# Fitting a nanobody to a DUF479 domain-containing protein

How does a binder grip a surface where nonpolar and charged groups lie side by side? This site on a DUF479 domain-containing protein from Ahniella mixes prolines, a valine and an isoleucine with acidic and basic residues. Covering the nonpolar groups releases water, but any polar group buried along with them needs a new partner.

Target sequence: MNHLAHFWLADADPLHRLGVALGDFWRGSVPSEWPQPLREGLAWHRRVDSLTDSHTAVVEARNRFVPPYRRYAGILLDMWCDHALARGFGERTGLDLEQFSSTYLADLRMAMGQVENWMPWPDHFLKFVAWLERDAVLPAYAAPDTIERTLAGIGRRLQRDNPLHEAWPILADRASELDDLAWIVLQDLDRGHRPGRMT

Starting nanobody: QVQLQESGGGLVQPGGSLRLSCAASGSDVSRFIMGWYRQPPGKQREWVATIPIGGVPYYADSVKGRFAISRDNAKNTVYLQMNDLKPEDTAVYYCNAHRFSKESWGQGTQVTVSS

Folding the sequences together gives this model.
Amino acid sequence: MNHLAHFWLADADPLHRLGVALGDFWRGSVPSEWPQPLREGLAWHRRVDSLTDSHTAVVEARNRFVPPYRRYAGILLDMWCDHALARGFGERTGLDLEQFSSTYLADLRMAMGQVENWMPWPDHFLKFVAWLERDAVLPAYAAPDTIERTLAGIGRRLQRDNPLHEAWPILADRASELDDLAWIVLQDLDRGHRPGRMT
Amino acid sequence: QVQLQESGGGLVQPGGSLRLSCAASGSDVSRFIMGWYRQPPGKQREWVATIPIGGVPYYADSVKGRFAISRDNAKNTVYLQMNDLKPEDTAVYYCNAHRFSKESWGQGTQVTVSS
Repeated sequence: MNHLAHFWLADADPLHRLGVALGDFWRGSVPSEWPQPLREGLAWHRRVDSLTDSHTAVVEARNRFVPPYRRYAGILLDMWCDHALARGFGERTGLDLEQFSSTYLADLRMAMGQVENWMPWPDHFLKFVAWLERDAVLPAYAAPDTIERTLAGIGRRLQRDNPLHEAWPILADRASELDDLAWIVLQDLDRGHRPGRMT
Repeated sequence: QVQLQESGGGLVQPGGSLRLSCAASGSDVSRFIMGWYRQPPGKQREWVATIPIGGVPYYADSVKGRFAISRDNAKNTVYLQMNDLKPEDTAVYYCNAHRFSKESWGQGTQVTVSS
């Protein structure tokens, strides 16, 4: 799962949302002295990735990529999941994507303020949050150009030559299949987000 | 709908060179991700090289620096230049065209590297 998918699957508690956001940055065990919602958010992020990686349909979809793209199938599917979620967000969730994203980032900032005096922020996390805010990144995942630029950026940071900067046609060739996969996996992991659901 | 025919295989001594050709008909090679695969004796088919629509090629680690894939759109042909050939390169070489989640294969050309 990539950033938008993780954020959508999170509980609404600001500390839980912070824990979910930390999941790609925090290394090692979750400190027992953290507030429980924060601990649960980080654990949930890791659980979502574990459940996604072991999902039979995800494993099968990864194996259908051809070389050289197959080596990067995990990155490709994670990015497509956020693309599918962003495009279908209003219809499938009943929420406005820009409003959801603004609320999530406001909750992140509130929770960060609560823990600021003692949190040893992981490398790059503060830059990551600023990037999400500055570029309105989560709503922008609905645009193909954003996915292409993000994949190219990932590809530049990898040490071996890779096809990520030109992978869009491979993904677009499977768009209907990968959209269906994304929503099947998101629905299997959803613990209570429904169109029109009361809090 | 694309048909592929490989040629240029043969017997060559270790350290030698060969150039394989893949002639396409029924569609333009510029519309496909083009690749070369090989099947060594008694082994499964393995990937060798890919030239995507964008034209920047990719190689399996075992052939990188020795092999070069190229595409000539005017001749509707894909090439595999194989240099510094080794006995391990002995295989039937297949051309592949990929688009729309479909693959087309040639019938293959034998390359034998032996003294």

Every structure and change in binding described here is computed, with none measured in the lab. Numbering is sequential along each chain, with no antibody scheme applied.

At the start, the binder's framework and CDR2 cover target P67 and P68, with CDR2 extending to E166. CDR1 meets target I170, and CDR3 reaches V66 and D173. Each variant is made from, and compared with, the best design so far.

## The surface around target P68 and I170

True or false: T50I+Y58N strengthens predicted binding.

Result: False; it gets far weaker. Binder T50 and Y58 both rest against target P68. Y58 also covers N162, P163 and E166, hydrogen bonding to the N162 backbone and to E166. Asparagine lacks that reach, and isoleucine removes the hydroxyl at 50. The variant has no reliable placement on the target, so its contacts are unknown.

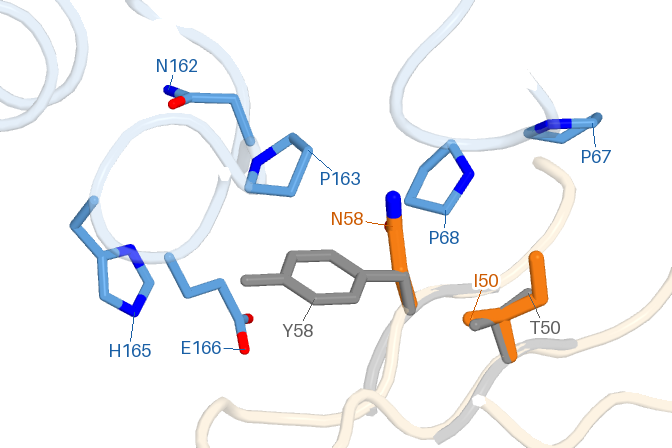
T50I+Y58N overlaid on the earlier pose near target P68, N162 and E166, with old side chains gray, new ones orange and target residues blue. Only one of the repeated predictions is pictured each time, with dashes for its possible hydrogen bonds; the description keeps to bonds found in a majority of the models.

Could I33M+H98F weaken the interaction?

Result: Yes, it is predicted to weaken it greatly. Binder I33 lies against target I170, and H98 against V66. Both replacements look suitable for nonpolar partners, yet no dependable complex emerges. Shape, or histidine's polar ring, may matter more than hydrophobicity here.

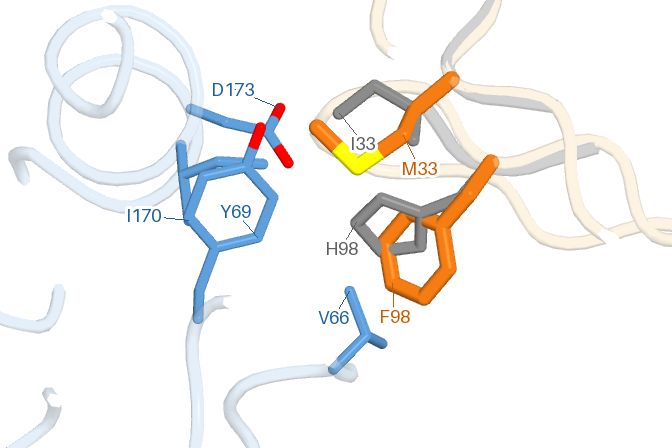
I33M+H98F overlaid on the earlier pose near target V66 and I170.

## The edges of the site, near target E166 and D173

True or false: with I53L+F100Y, the binder is predicted to bind less well.

Result: False; it binds better in the model. Binder I53 has no consistent partner, whereas L53 reaches target P169, a good nonpolar match. Y100 only grazes target D173, and the hydrogen bonds from binder positions 100 and 101 to that aspartate disappear. The new leucine contact may outweigh this loss. Both substitutions are carried forward.

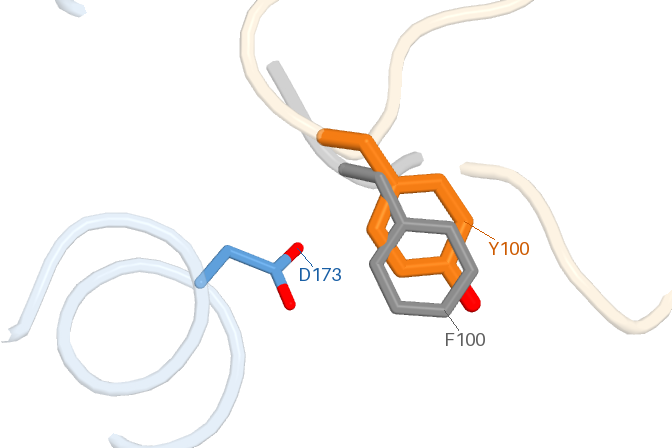
F100Y beside target D173.

Up, down or flat: how does V56N+E103D affect predicted binding?

Result: Up, by a lot. Binder position 56 only brushes target E166 before and after, as position 103 does V66, and binder I33 loosens its contact with target I170. These contacts do not explain the gain, although an amide is a plausible neighbour for a glutamate. Both substitutions stay.

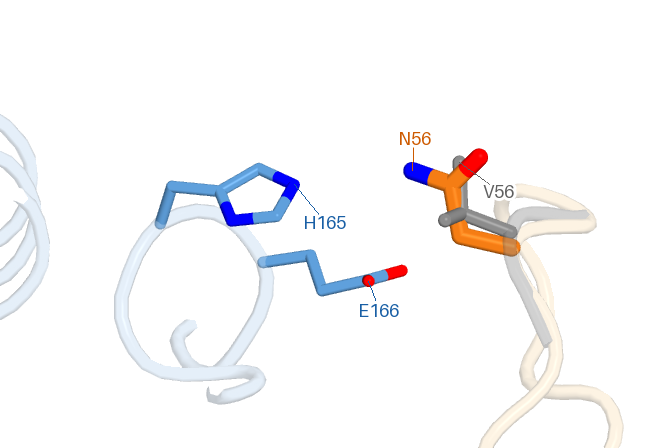
V56N near target H165 and E166.

True or false: N56Q+S101R strengthens predicted binding.

Result: False; it falls sharply. Binder S101 skims target R174 and E177, while R101 lies along R174 and forms a salt bridge with E177. Q56, like N56, stays marginal to target E166, now brushing H165 too, and binder I33 regains target I170. The added contacts leave the loss unexplained: a salt bridge does not guarantee a better design.

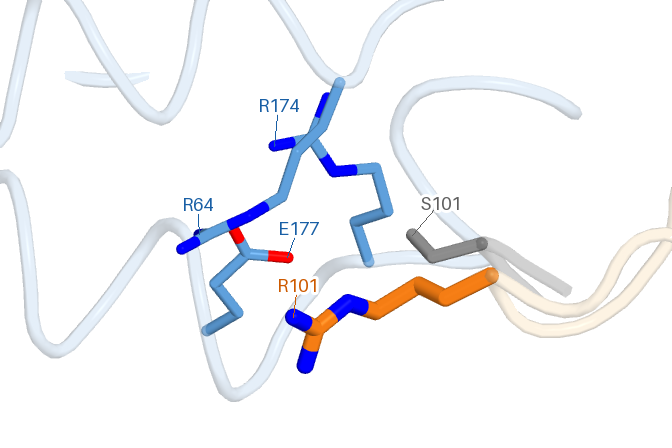
S101R among target R64, R174 and E177.

Could H98K+Y100F weaken the interaction?

Result: Yes, a large loss is predicted. Binder H98 rests on target V66 and Y100 grazes D173, but the variant finds no convincing pose. Since the starting design accommodates F100, suspicion falls on K98, which would put a charge beside a nonpolar valine.

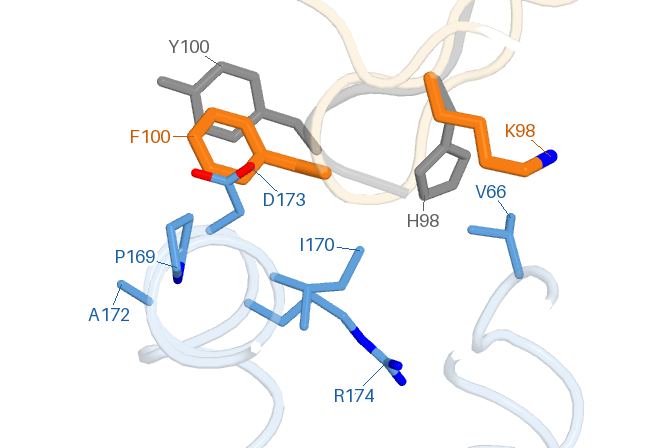
H98K+Y100F overlaid on the earlier pose near target V66, I170 and D173.

True or false: with G54L+N56L, the binder is predicted to bind less well.

Result: True, much less well. Binder G54 and N56 both sit at the fringe of target E166. L54 gets no closer and L56 has no lasting partner, although binder I33 and R99 settle against target I170 and D173, respectively. Leucines offer a carboxylate no hydrogen bond, which may explain the poor fit.

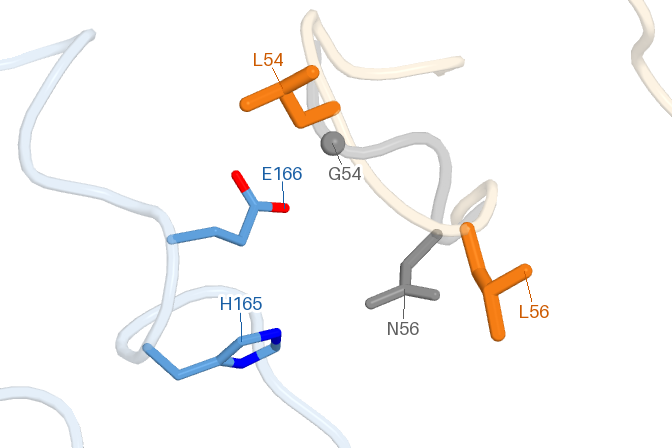
G54L+N56L near target H165 and E166.

## The stretch from target V66 to Y69

Up, down or flat: how does I33D+T50K affect predicted binding?

Result: Down, steeply. In the best design so far, binder T50 hydrogen bonds to the backbone of target P67 and sits against P68, while I33 lightly meets Y69 and I170. The variant cannot be placed with confidence. Stripping water from new charges on this largely nonpolar surface is probably costly.

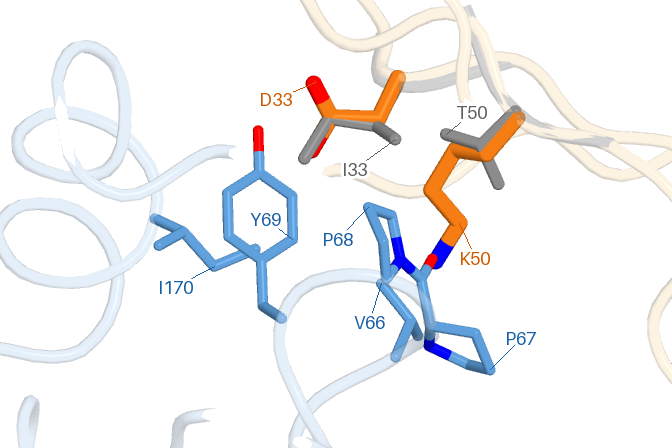
I33D+T50K overlaid on the earlier pose near target P67, P68, Y69 and I170.

True or false: H98M+D103I strengthens predicted binding.

Result: False; it becomes far weaker. Binder H98 contacts target V66, with D103 at the margin of the same residue. Surrounding that valine with nonpolar side chains sounds reasonable, but yields no trustworthy pose. Histidine may supply a shape or polarity that methionine lacks, though D103I could also be responsible.

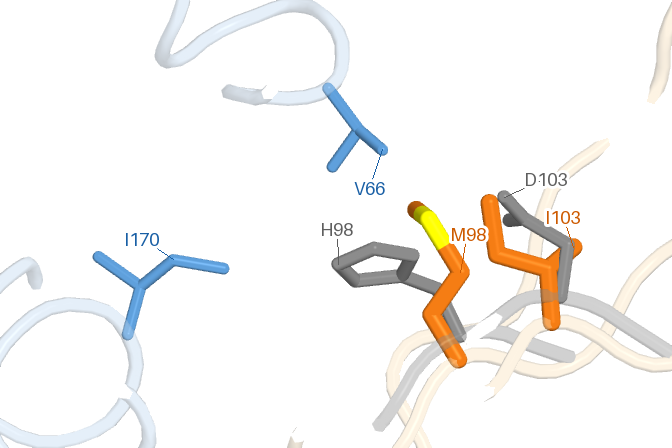
H98M+D103I overlaid on the earlier pose near target V66 and I170.

## Facing target E166, D173 and R174

Could P52Y+Y100N weaken the interaction?

Result: Yes, it is expected to weaken it severely. Compact binder P52 lies against target E166, and Y100 just reaches D173. No well-defined complex is predicted for the variant. A tyrosine at 52 may need more room than exists, and the change also frees a backbone that proline restrains.

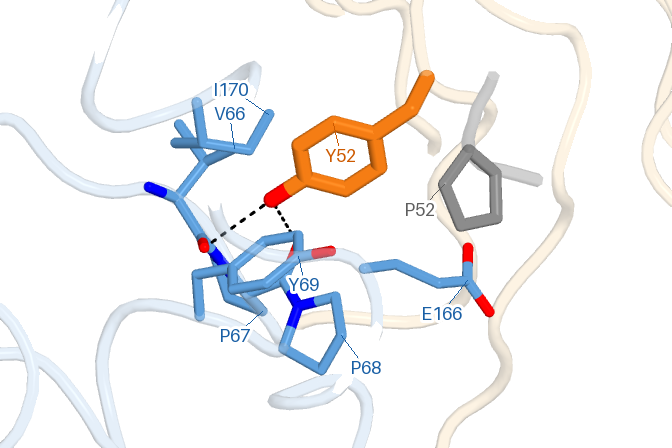
P52Y near target Y69, E166 and I170.

True or false: with G54N+S101Y, the binder is predicted to bind less well.

Result: True, it binds less well in the model. Where binder G54 and S101 make only glancing contacts, N54 hydrogen bonds to target E166 and Y101 leans on R64 and R174. Binder I33 also returns to target I170. These gains do not account for the decline; losing glycine's backbone freedom is one possible cost.

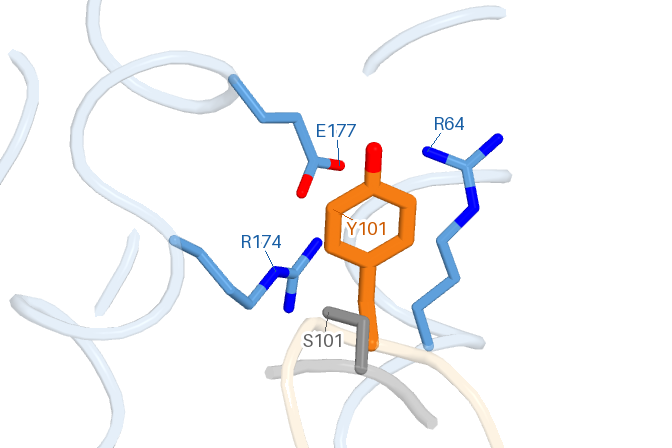
S101Y near target R64, R174 and E177.

Up, down or flat: how does R99I+Y100P affect predicted binding?

Result: Down, by a wide margin. Binder R99 and Y100 both skim target D173. I99 loses touch with the target, while P100 presses against D173 and R174, and binder I33 recovers target I170. The pair removes a positive charge and a backbone NH near an aspartate, either of which could matter.

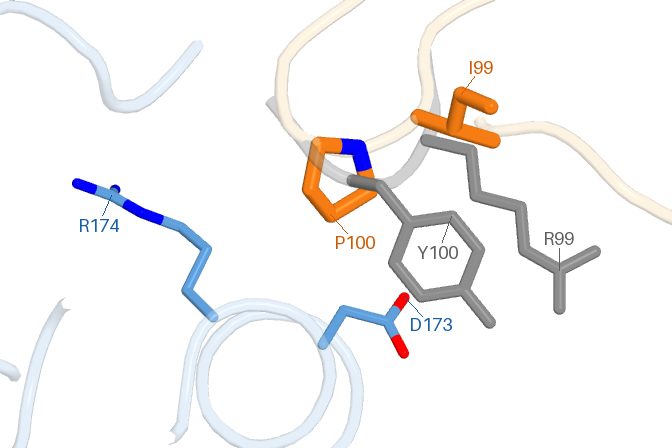
R99I+Y100P beside target D173 and R174.

True or false: P52T+Y100N strengthens predicted binding.

Result: True, it improves. Binder T52 keeps proline's contact with target E166, adds a hydrogen bond to it and reaches Y69. N100 replaces tyrosine's faint contact with a backbone hydrogen bond to target D173. Nearby, binder N56 now rests against and hydrogen bonds to target E166, and Y58 extends to D161. Both substitutions are kept.

This variant differs from P52Y+Y100N only at position 52, so threonine is clearly preferred to tyrosine there, probably as a small donor that fits beside the glutamate. How the gain divides between P52T and Y100N remains unknown.

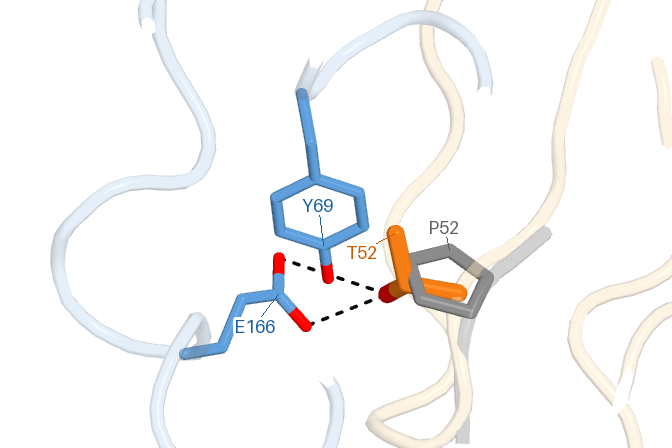
P52T beside target Y69 and E166.

Could L53G+N56Y weaken the interaction?

Result: Yes, it likely weakens the modelled binding. Binder G53 gives up leucine's contact with target P169. Y56 lies against target H165 and E166 but lacks asparagine's hydrogen bond, and binder Y58 loses both its contact with target D161 and its bond to the N162 backbone. The larger ring may disturb its neighbour.

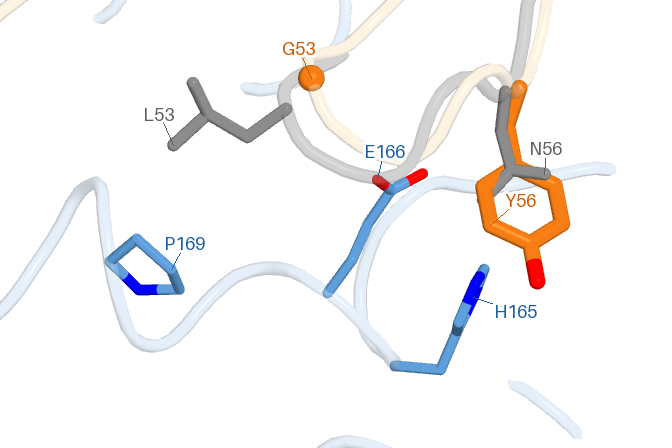
L53G+N56Y near target H165, E166 and P169.

## Across the middle of the site

True or false: with N56F+Y58K, the binder is predicted to bind less well.

Result: True, far less well. Binder F56 leaves target E166 and takes over the surface Y58 covered: P68, D161, N162 and P163. K58 still meets P68, but loses tyrosine's hydrogen bonds and approaches the like charges of target R71 and R160. Elsewhere, binder I33 meets target V66, the G54 backbone bonds to E166, and R99 forms a salt bridge with D173. These apparently cannot offset the repulsion and lost bonds.

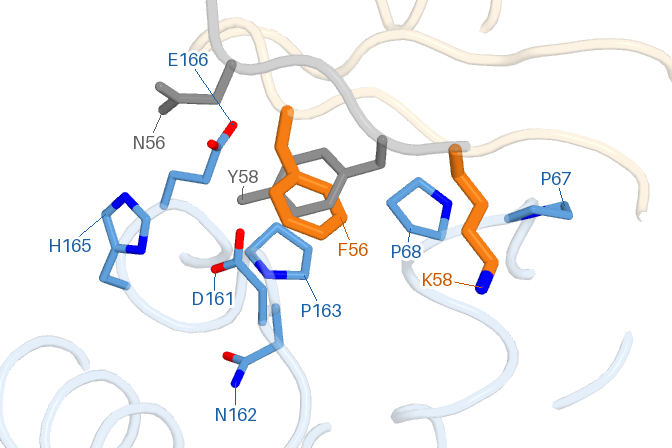
N56F+Y58K near target P68, D161, N162, P163 and E166.

Up, down or flat: how does I33L+R99K affect predicted binding?

Result: Flat. Binder I33 rests on target I170 in the best design so far, and L33 trades that for Y69. K99 keeps arginine's positive charge and its slight contact with target D173. Preserving the chemistry at both positions seems tolerated, but brings no clear gain, so neither substitution is kept.

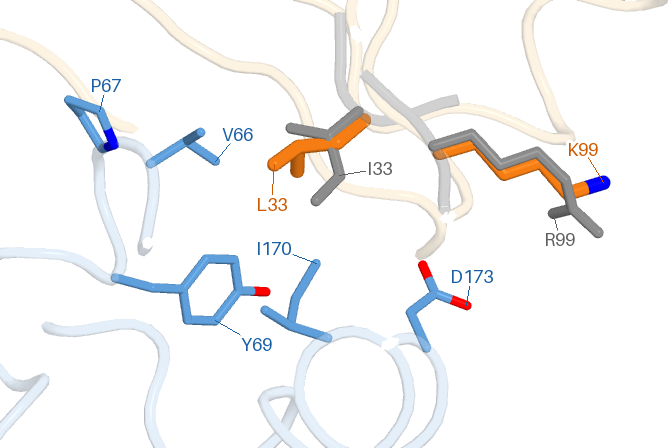
I33L+R99K near target Y69, I170 and D173.

True or false: T50L+H98Y strengthens predicted binding.

Result: False; it drops a long way. Binder L50 still covers target P68 but cannot make threonine's hydrogen bond to the P67 backbone. Y98 keeps histidine's contact with target V66 and adds I170. The missing bond is a plausible cause, though the larger ring at 98 may also fit poorly.

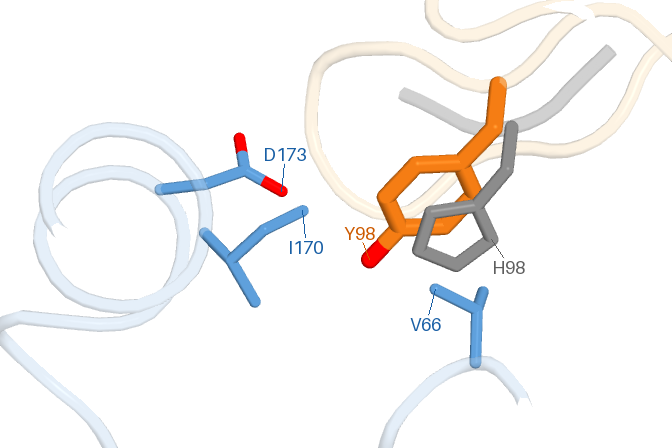
H98Y near target V66, I170 and D173.

Could T50I+Y58F weaken the interaction?

Result: Yes, the predicted loss is large. Binder I50 still meets target P68, and F58 covers P68, D161, N162 and P163 as tyrosine does. Both lack a hydroxyl, however, and the hydrogen bonds to target E166 and the P67 and N162 backbones vanish. With the packing partners preserved, this points to the hydroxyls, without showing which matters more.

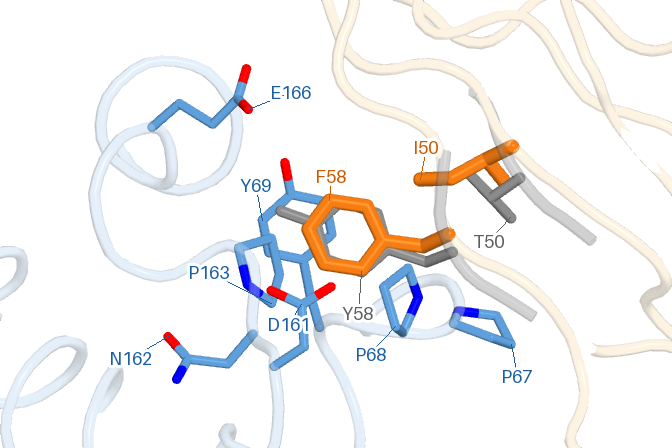
T50I+Y58F near target P67, P68, N162 and E166.

## The whole interface

The best design overall carries P52T, I53L, V56N, F100N (by way of tyrosine) and E103D. It has a confidently modelled interface and is predicted to bind far better than the starting nanobody.

Final nanobody: QVQLQESGGGLVQPGGSLRLSCAASGSDVSRFIMGWYRQPPGKQREWVATITLGGNPYYADSVKGRFAISRDNAKNTVYLQMNDLKPEDTAVYYCNAHRNSKDSWGQGTQVTVSS

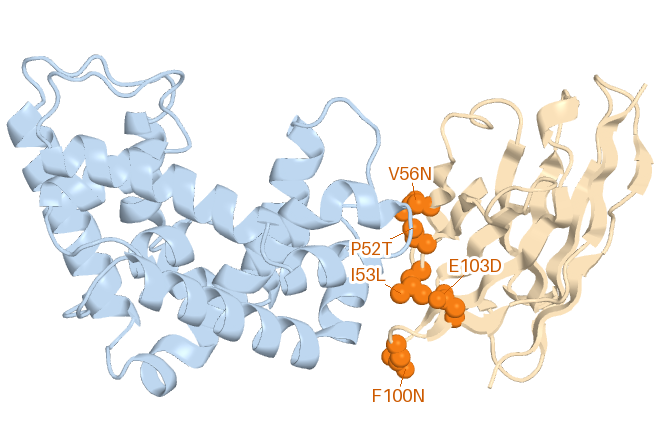
The final complex, with the target pale blue, the binder pale orange and side chains that differ from the start as orange spheres.

The predictions favor a binder that covers the target's nonpolar residues while supplying hydrogen bonds right beside them. Binder W47, T50 and Y58 cover the P67–P68 patch, and the hydroxyls of T50 and Y58 reach the target backbone. Target E166 is best served by compact polar side chains at binder 52 and 56, together with Y58.

Around this centre, the predictions favor leucine at binder 53 for target P169, isoleucine or leucine at 33 for I170 or Y69, and histidine at 98 for V66. The binder backbone at 100 bonds to target D173. Binder D61 pairs with target R160, although binder K64 remains close to that like charge. Aspartate at 103 accompanies a large predicted gain, but its role is unexplained.

The predictions argue against removing the hydroxyls at binder 50 and 58, placing bulky residues at 52, 54 or 56, and replacing H98. They also disfavor new charges against the nonpolar patch and a positive side chain at 58, near target R71 and R160. Larger residues at 101 add contacts in variants that still fare worse. Because substitutions come in pairs, most of these single-position preferences remain inferences.